The target is a BPL/LPL catalytic domain-containing protein from Bacteroidia: MIKLEKYNLPDIEILKYNESNILVWQPDKTYAILGQRDNIESALNQENILIDNVIVMQRPSGGHSVILSPNTLVVSIISFQSSLTEIKQFFRNCNNYIINALKDQGVKNLEIKGVSDIVLNGKKIVGSSMYRGKDYLFFHAVINISEKVETIAKYLKHPDTEPDYRKGRNHLEFVTSILAQSYKINIKVLKSSLIQHYNN

The starting binder is a 118-residue nanobody, numbered sequentially rather than by an antibody scheme: QVQLVESGGGLVQAGGSLRLSCAASRSIFELYIIGWYRQAPGKQRELVADILGDGSTNYADSVKGRFTIARDNAKNTAYLQMNSLKPEDTAVYYCNAFSIDRYGEDLWGQGTQVTVSS

A model of the two together, with the target as the first chain:
């Protein structure tokens, strides 16, 4: 029986303060993070989760379930609002920080697909989602630096809904990593670039 | 699959009131953010007001104190009460339902015309 643990990953810290901020962080191990409306039975390959002792948590934001691992990088942004903010523009701004940081290291052929995905050569490398609290917007995204698609496919079931651009592709055909697309990314430089774009 | 249908627009004298309705063809869950946008001729579409599933609201400065957004989840309907209307409020008003939990579903109605005469 898989135990659903309380969400306690590092980005919860920026939710404690009443000020806009960014946290760029690398998971310390493998986690399966359920989207708010996903459940273990529909989203996860339970046998593999149990065999490998993967920690399962559920996040407050929407979107599909994801795998976090040390081969991924997470961008978490909180924005406190003093005036009207269009949520779609907030998403666009946050994804542009990521695109521009990747471009600074020479990554080409990046596009936003759907509302919140960043694709490289037609395959997803970044998934993002957002939560709106009473007076803040919270964005988080996972960048697949070098995680193997086989690992993702091992723990995640094919979702029961999908964006149009996925076109029924299984995980091996739909997702990729920056490394698998033959780009060498310096993670320290990427973190610095993200913070610089966020502050400008 | 989900459709949004606006109603309640029309012609009204300055100082008057209108109530816009946005009916959804099926349940709009608490995670949908409902917004009213407007677009005057030759202008960009702008957010007027939005409301979260928990009832928290946000308003453009130009309509604060005059417009009230509300939602009735049991009826799958959102409302924009517009009081003290001004000629500058003349626009096509659009309902939007936005949710991240289904790939950022971004649903728009066809719009309803509001015309405020001086």
């Amino acid at each position: 029986m898989i135990k659903l643990e309380k969400y306690n990953l590092p980005d919860i810290e920026i939710l404690k303060y009443n000020e806009s901020n960014i946290l760029v962080w690398q998971p310390d191990k493998t986690y399966a993070i359920l989207g708010q409306r996903d459940n273990i039975e529909s989203a996860l390959n339970q046998e593999n989760i149990l065999i490998d002792n993967v920690i399962v948590m559920q996040r407050p934001s929407g979107g599909h379930s994801v795998i976090l691992s040390p081969n991924t990088l997470v961008v978490s942004i909180i924005s406190f609002q003093s005036s009207l903010t269009e949520i779609k523009q907030f998403f666009r701004n946050c994804n542009n920080y990521i695109i521009n940081a990747l471009k600074d290291q020479g990554v080409k052929n990046l596009e936003i697909k759907g509302v919140s995905d960043i694709v490289l050569n037609g395959k997803k490398i970044v998934g993002s989602s957002m939560y709106r609290g009473k007076d803040y917007l919270f964005f988080h995204a996972v960048i697949n630096i070098s995680e193997k698609v086989e690992t993702i496919a091992k723990y995640l079931k094919h979702p029961d809904t999908e964006p149009d651009y996925r076109k029924g592709r299984n995980h091996l055909e739909f997702v990729t990593s920056i490394l698998a697309q033959s780009y060498k990314i310096n993670i320290k430089v990427l973190k610095s670039s993200l913070i610089q774009h966020y502050n400008n | 699959q989900v459709q949004l249908v606006e109603s309640g627009g029309g012609l009204v004298q300055a100082g008057g009131s209108l109530r816009l309705s946005c009916a959804a063809s099926r349940s709009i869950f608490e995670l949908y953010i409902i917004g009213w946008y407007r677009q005057a001729p030759g202008k960009q579409r702008e957010l007027v007001a939005d409301i979260l599933g928990d009832g928290s609201t946000n308003y453009a400065d130009s309509v604060k104190g005059r417009f009230t957004i509300a939602r009735d989840n049991a009826k799958n309907t959102a409302y924009l009460q517009m009081n003290s209307l001004k000629p500058e409020d003349t626009a096509v008003y659009y309902c939007n339902a936005f949710s991240i939990d289904r790939y950022g579903e971004d649903l728009w109605g066809q719009g309803t015309q509001v015309t405020v005469s001086s």

The target's site includes helical residues I87, K88 and F91, a strand carrying M130 and R132, and loops around R37, H64, L84, V115 and P163. Plausible as they may look, all structures and binding effects here are computed, not measured. Each candidate adds substitutions to the incumbent, the best design so far.

How do Y59W and F98K rate? In the binder's CDR2, Y59 grazes target L84, while CDR3's F98 rests against I87, K88, F91 and V115. Harmful, the prediction says. No reliable pose emerges, but a lysine would plausibly sit badly in this mostly greasy patch, beside the positive K88.

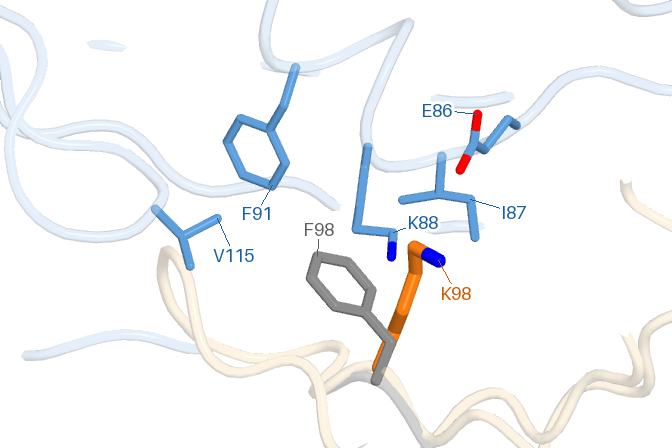
F98K laid onto the incumbent's pose near I87, K88, F91 and V115, with the old side chain gray, the new one orange and target residues blue. Dashes in these pictures mark polar contacts in a single prediction; a bond that most other predictions lack is treated as absent in the text.

Are D101Q and G104Y a help or a hindrance? In CDR3, D101 forms a salt bridge with target R37 and touches G62, while G104 brushes V115. A predicted hindrance. The pose is uncertain, though neutral glutamine cannot replace the charge pairing with R37, which may explain the loss.

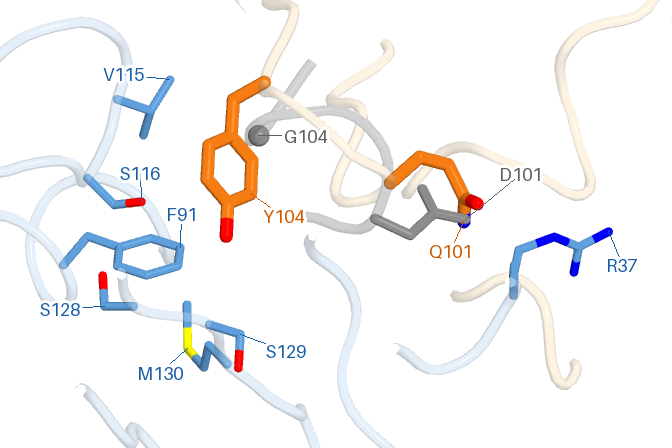
D101Q and G104Y, with target R37, F91, V115 and M130.

Do D50L and S56K improve on the incumbent? Both lie in CDR2, where D50 pairs with target R132 and S56 makes no lasting contact. No, they are a predicted step backward. The candidate finds no convincing placement. Trading an acid for leucine while adding a lysine probably suits the region around R132 poorly.

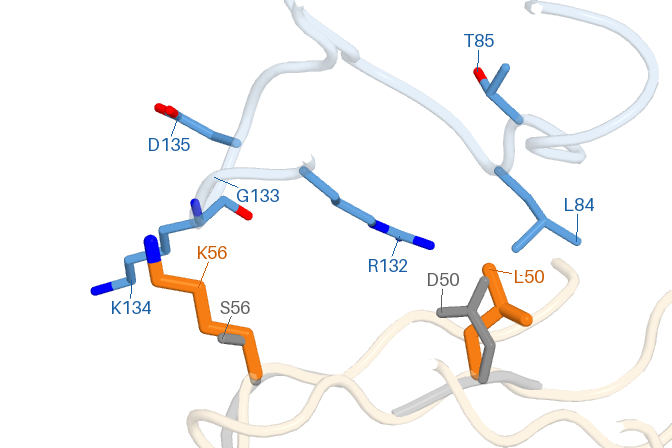
D50L and S56K laid onto the incumbent's pose near target L84, R132 and K134.

Do Y59W and F98E make a better or a worse binder? Again, Y59 skims target L84 and F98 fills the patch around I87. A worse one, as modelled, with no dependable pose. Position 98 may dislike either charge, although both candidates also carry Y59W, which could be responsible.

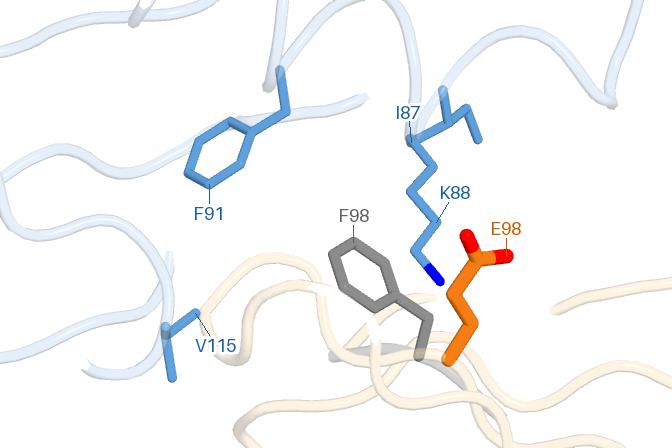
F98E beside target I87, K88, F91 and V115.

What's the verdict on N58E, at a CDR2 residue that leans on target L84? Neutral, with predicted binding about unchanged. E58 keeps L84 and reaches R132 without forming a salt bridge, and binder D101 gains a hydrogen bond to the G63 backbone. These additions apparently count for little, and N58 stays.

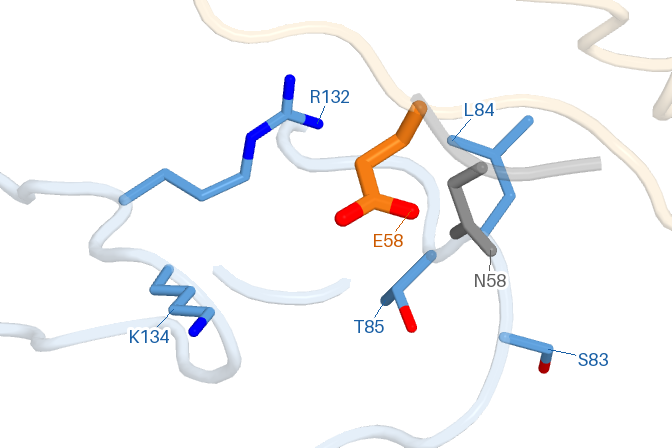
N58E with target L84, R132 and K134.

Which way do F98L and G104Y push binding? F98 covers target I87, K88, F91 and V115, while G104 hardly reaches V115. Upward, in the prediction, giving a new incumbent. The pose shifts: L98 keeps I87 and K88, and Y104 lies against G114 and V115. Binder D101 bonds to the G63 backbone, while Y103 leaves H64. Leucine preserves the greasy character and tyrosine adds surface, but either could drive the gain.

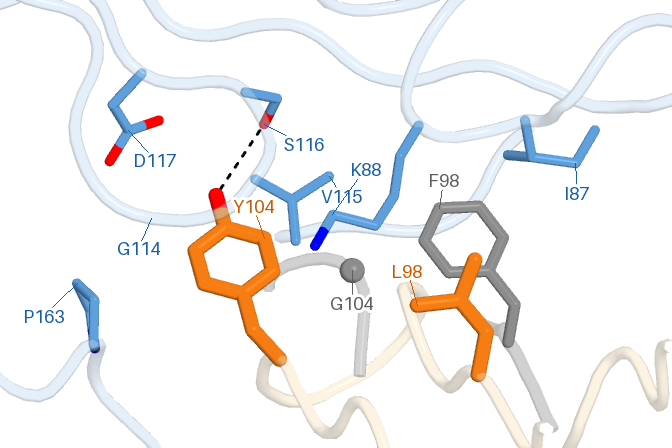
F98L and G104Y among target I87, K88, G114 and V115.

How should we rate I33L and S99D? I33, in CDR1, touches target I87, and CDR3's S99 has no stable partner. Beneficial, most likely, and both are carried forward. L33 still touches I87 and D99 has no partner either, but the pose moves again. L98 picks up V115, R102 takes over from D101 in bonding to the G63 backbone, and Y103 meets G62, while I100 loses F91 and M130. The predicted benefit may come from this resettling of CDR3.

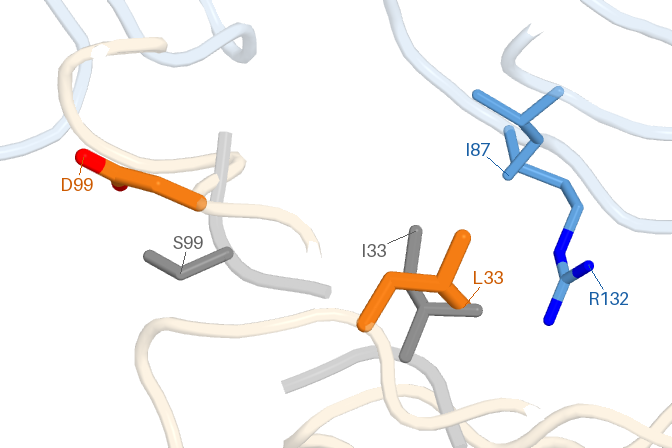
I33L and S99D, with target I87 and R132.

Do S56R and N96R help or hinder? S56 now just reaches target R132, and N96, at the base of CDR3, just reaches K88. They are predicted to hinder severely. No trustworthy pose remains, but each arginine would sit near a positive target residue, so repulsion and crowding are reasonable suspects.

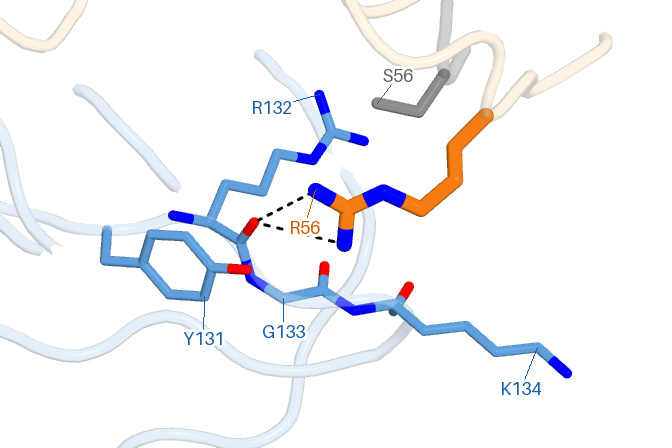
S56R near target Y131, R132 and K134.

Is I100M an improvement, given that this CDR3 isoleucine now only skims target G62 and G63? Yes, a predicted improvement, and it joins the incumbent. M100 packs against I87 and M130. Methionine is longer and unbranched, which probably lets it reach nonpolar surface that isoleucine misses in this pose.

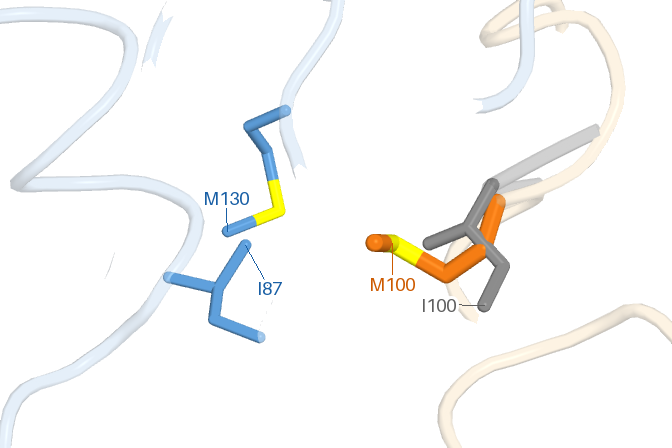
I100M with target I87 and M130.

Is the binder better or worse with D50E and R102Q? D50 pairs with target R132, while CDR3's R102 forms a salt bridge with D38 and hydrogen bonds to H64 and the G63 backbone. Far worse, by prediction. Both salt bridges vanish: E50 only brushes L84, and Q102 makes glancing contact with G63, H64 and T161. M100 also loses M130. Glutamate keeps the charge, so length may matter at 50, though losing R102 could account for the drop alone.

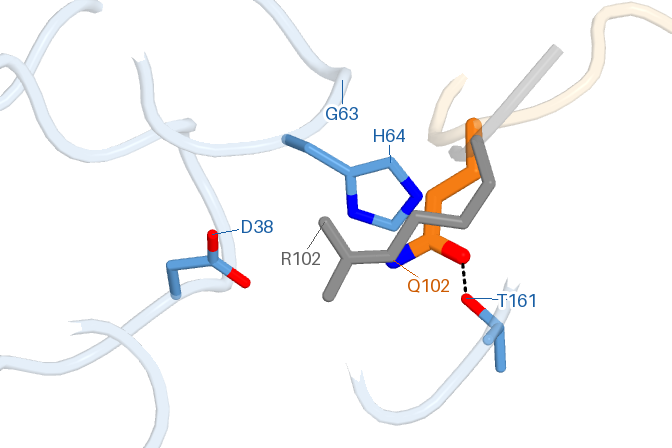
R102Q with target D38, G63, H64 and T161.

What's the verdict on D50W and D101H? These aspartates pair with target R132 and R37 respectively, and D101 also shares a backbone hydrogen bond with G63. Strongly unfavourable, with much weaker predicted binding. The pose is unresolved, but the likely cost is replacing two acids with bulkier rings that cannot balance the arginines.

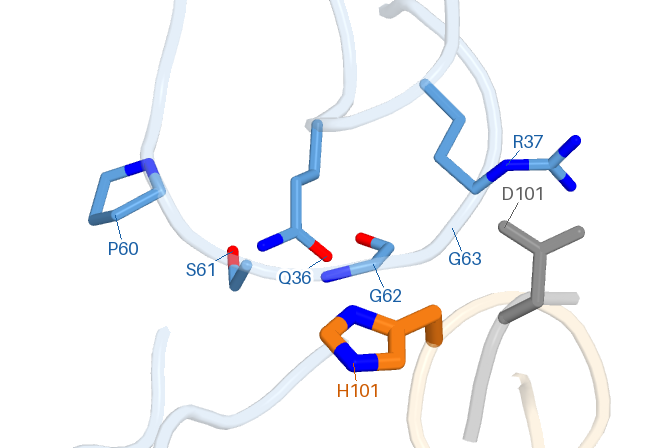
D101H laid onto the incumbent's pose near target R37, G62 and G63.

In which direction do S56H and Y103E move binding? S56 grazes target R132. Y103 is by now nestled among G62, G63, F91, V115, S116 and S129, with hydrogen bonds to the V115 and M130 backbones. Downward, as computed. H56 gains a backbone hydrogen bond to R132 and touches K134, while E103 moves out to H64, T161, E162 and P163. Y104 meets F91, but L98 loses V115 and M100 loses M130. The new polar contacts probably cannot make up for removing a well-enclosed ring.

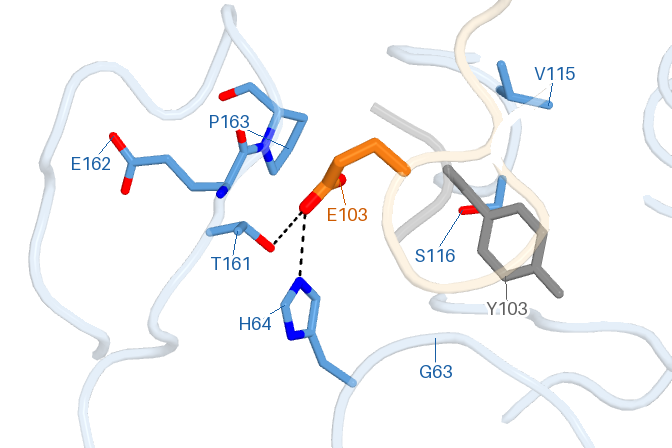
Y103E with target H64, V115, T161, E162 and P163.

How do N58G and Y104D rate? N58 rests on target L84, and Y104 now lies along H64, T161, E162 and P163, hydrogen bonding to the first three. Likely beneficial, so this candidate becomes the incumbent. G58 only skims L84 and R132, while D104 keeps much the same partners as tyrosine. L98 gains I87, and R102 swaps its bonds to G63 and H64 for a salt bridge with D160. The contacts offer no clear reason for the predicted gain.

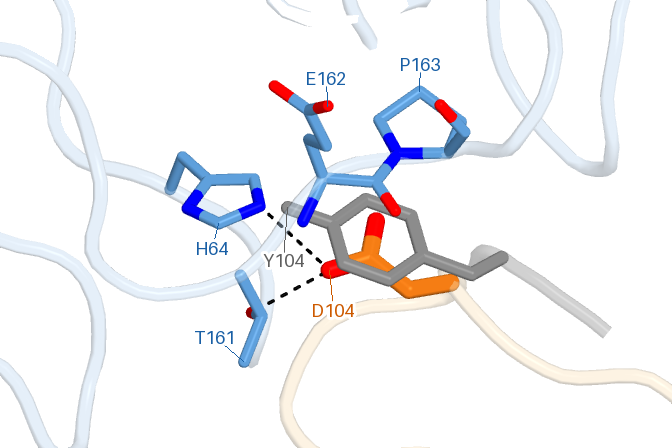
Y104D against target H64, T161, E162 and P163.

Are I28D and D104Y a help or a hindrance? I28, in CDR1, has no persistent contact, and D104 hydrogen bonds to target H64, T161 and E162. A predicted help, and both are kept. D28 remains free of steady contact, while the restored Y104 holds the same patch. R102 gives up D160 and recovers G63 and H64, Y103 bonds to the G62 backbone, and L98 loses K88. With 104 back where it was, the net gain over these two steps points to N58G and I28D, perhaps through loop shape or overall charge.

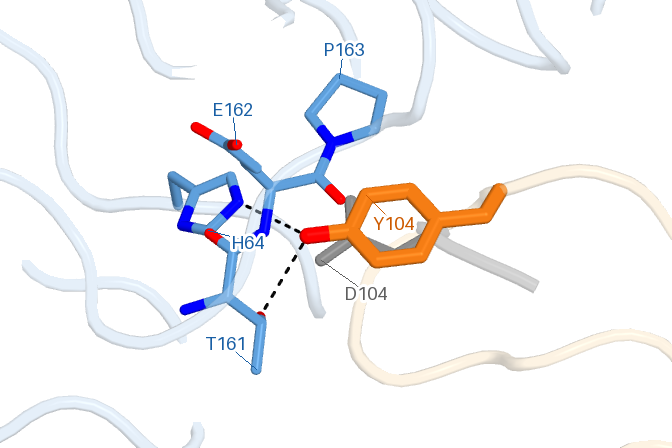
D104Y against target H64, T161, E162 and P163.

Does Y59V, at a residue that scarcely touches target L84, improve on the incumbent? No, it is predicted to be on par. Valine makes the same faint contact, suggesting that the ring contributes little here. The incumbent keeps Y59.

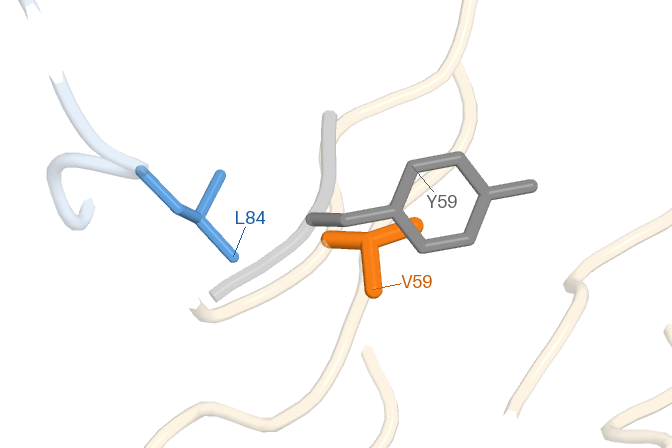
Y59V beside target L84.

The best design carries I28D, I33L, N58G, F98L, S99D, I100M and G104Y. It has a confidently modelled interface and is predicted to bind far better than the start: QVQLVESGGGLVQAGGSLRLSCAASRSDFELYLIGWYRQAPGKQRELVADILGDGSTGYADSVKGRFTIARDNAKNTAYLQMNSLKPEDTAVYYCNALDMDRYYEDLWGQGTQVTVSS

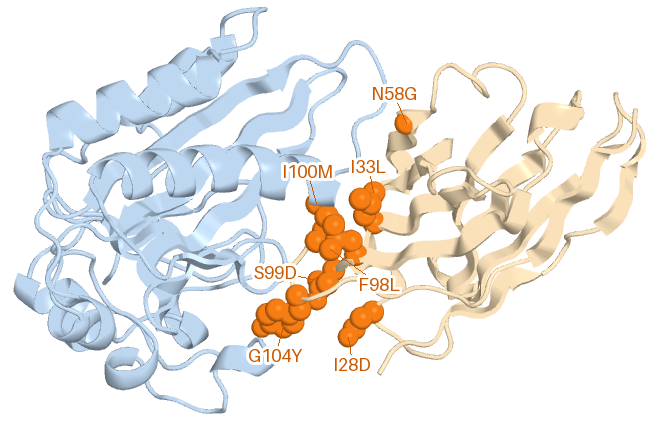
The final complex, with the target pale blue, the binder pale orange and side chains that differ from the start as orange spheres.

The predictions favor a nonpolar core surrounded by matched charges. Binder L33, L98 and M100 gather on target I87, with methionine at 100 the only gain traced to a lone substitution. Y103 supplies a ring beside F91 and V115, while position 104 accepts tyrosine or aspartate, both able to hydrogen bond with H64 and T161. Around them, binder D50 pairs with R132, D101 with R37, R102 with D38, and E105 and D106 with K88. Framework Y37 and L47, never varied, cover target E86 and L84, and positions 58 and 59 tolerate smaller side chains.

The predictions argue against charge at 98, basic residues at 56 or 96, and replacing D50, D101, R102 or Y103. Each warning comes from paired substitutions, so the blame on any one position remains an inference.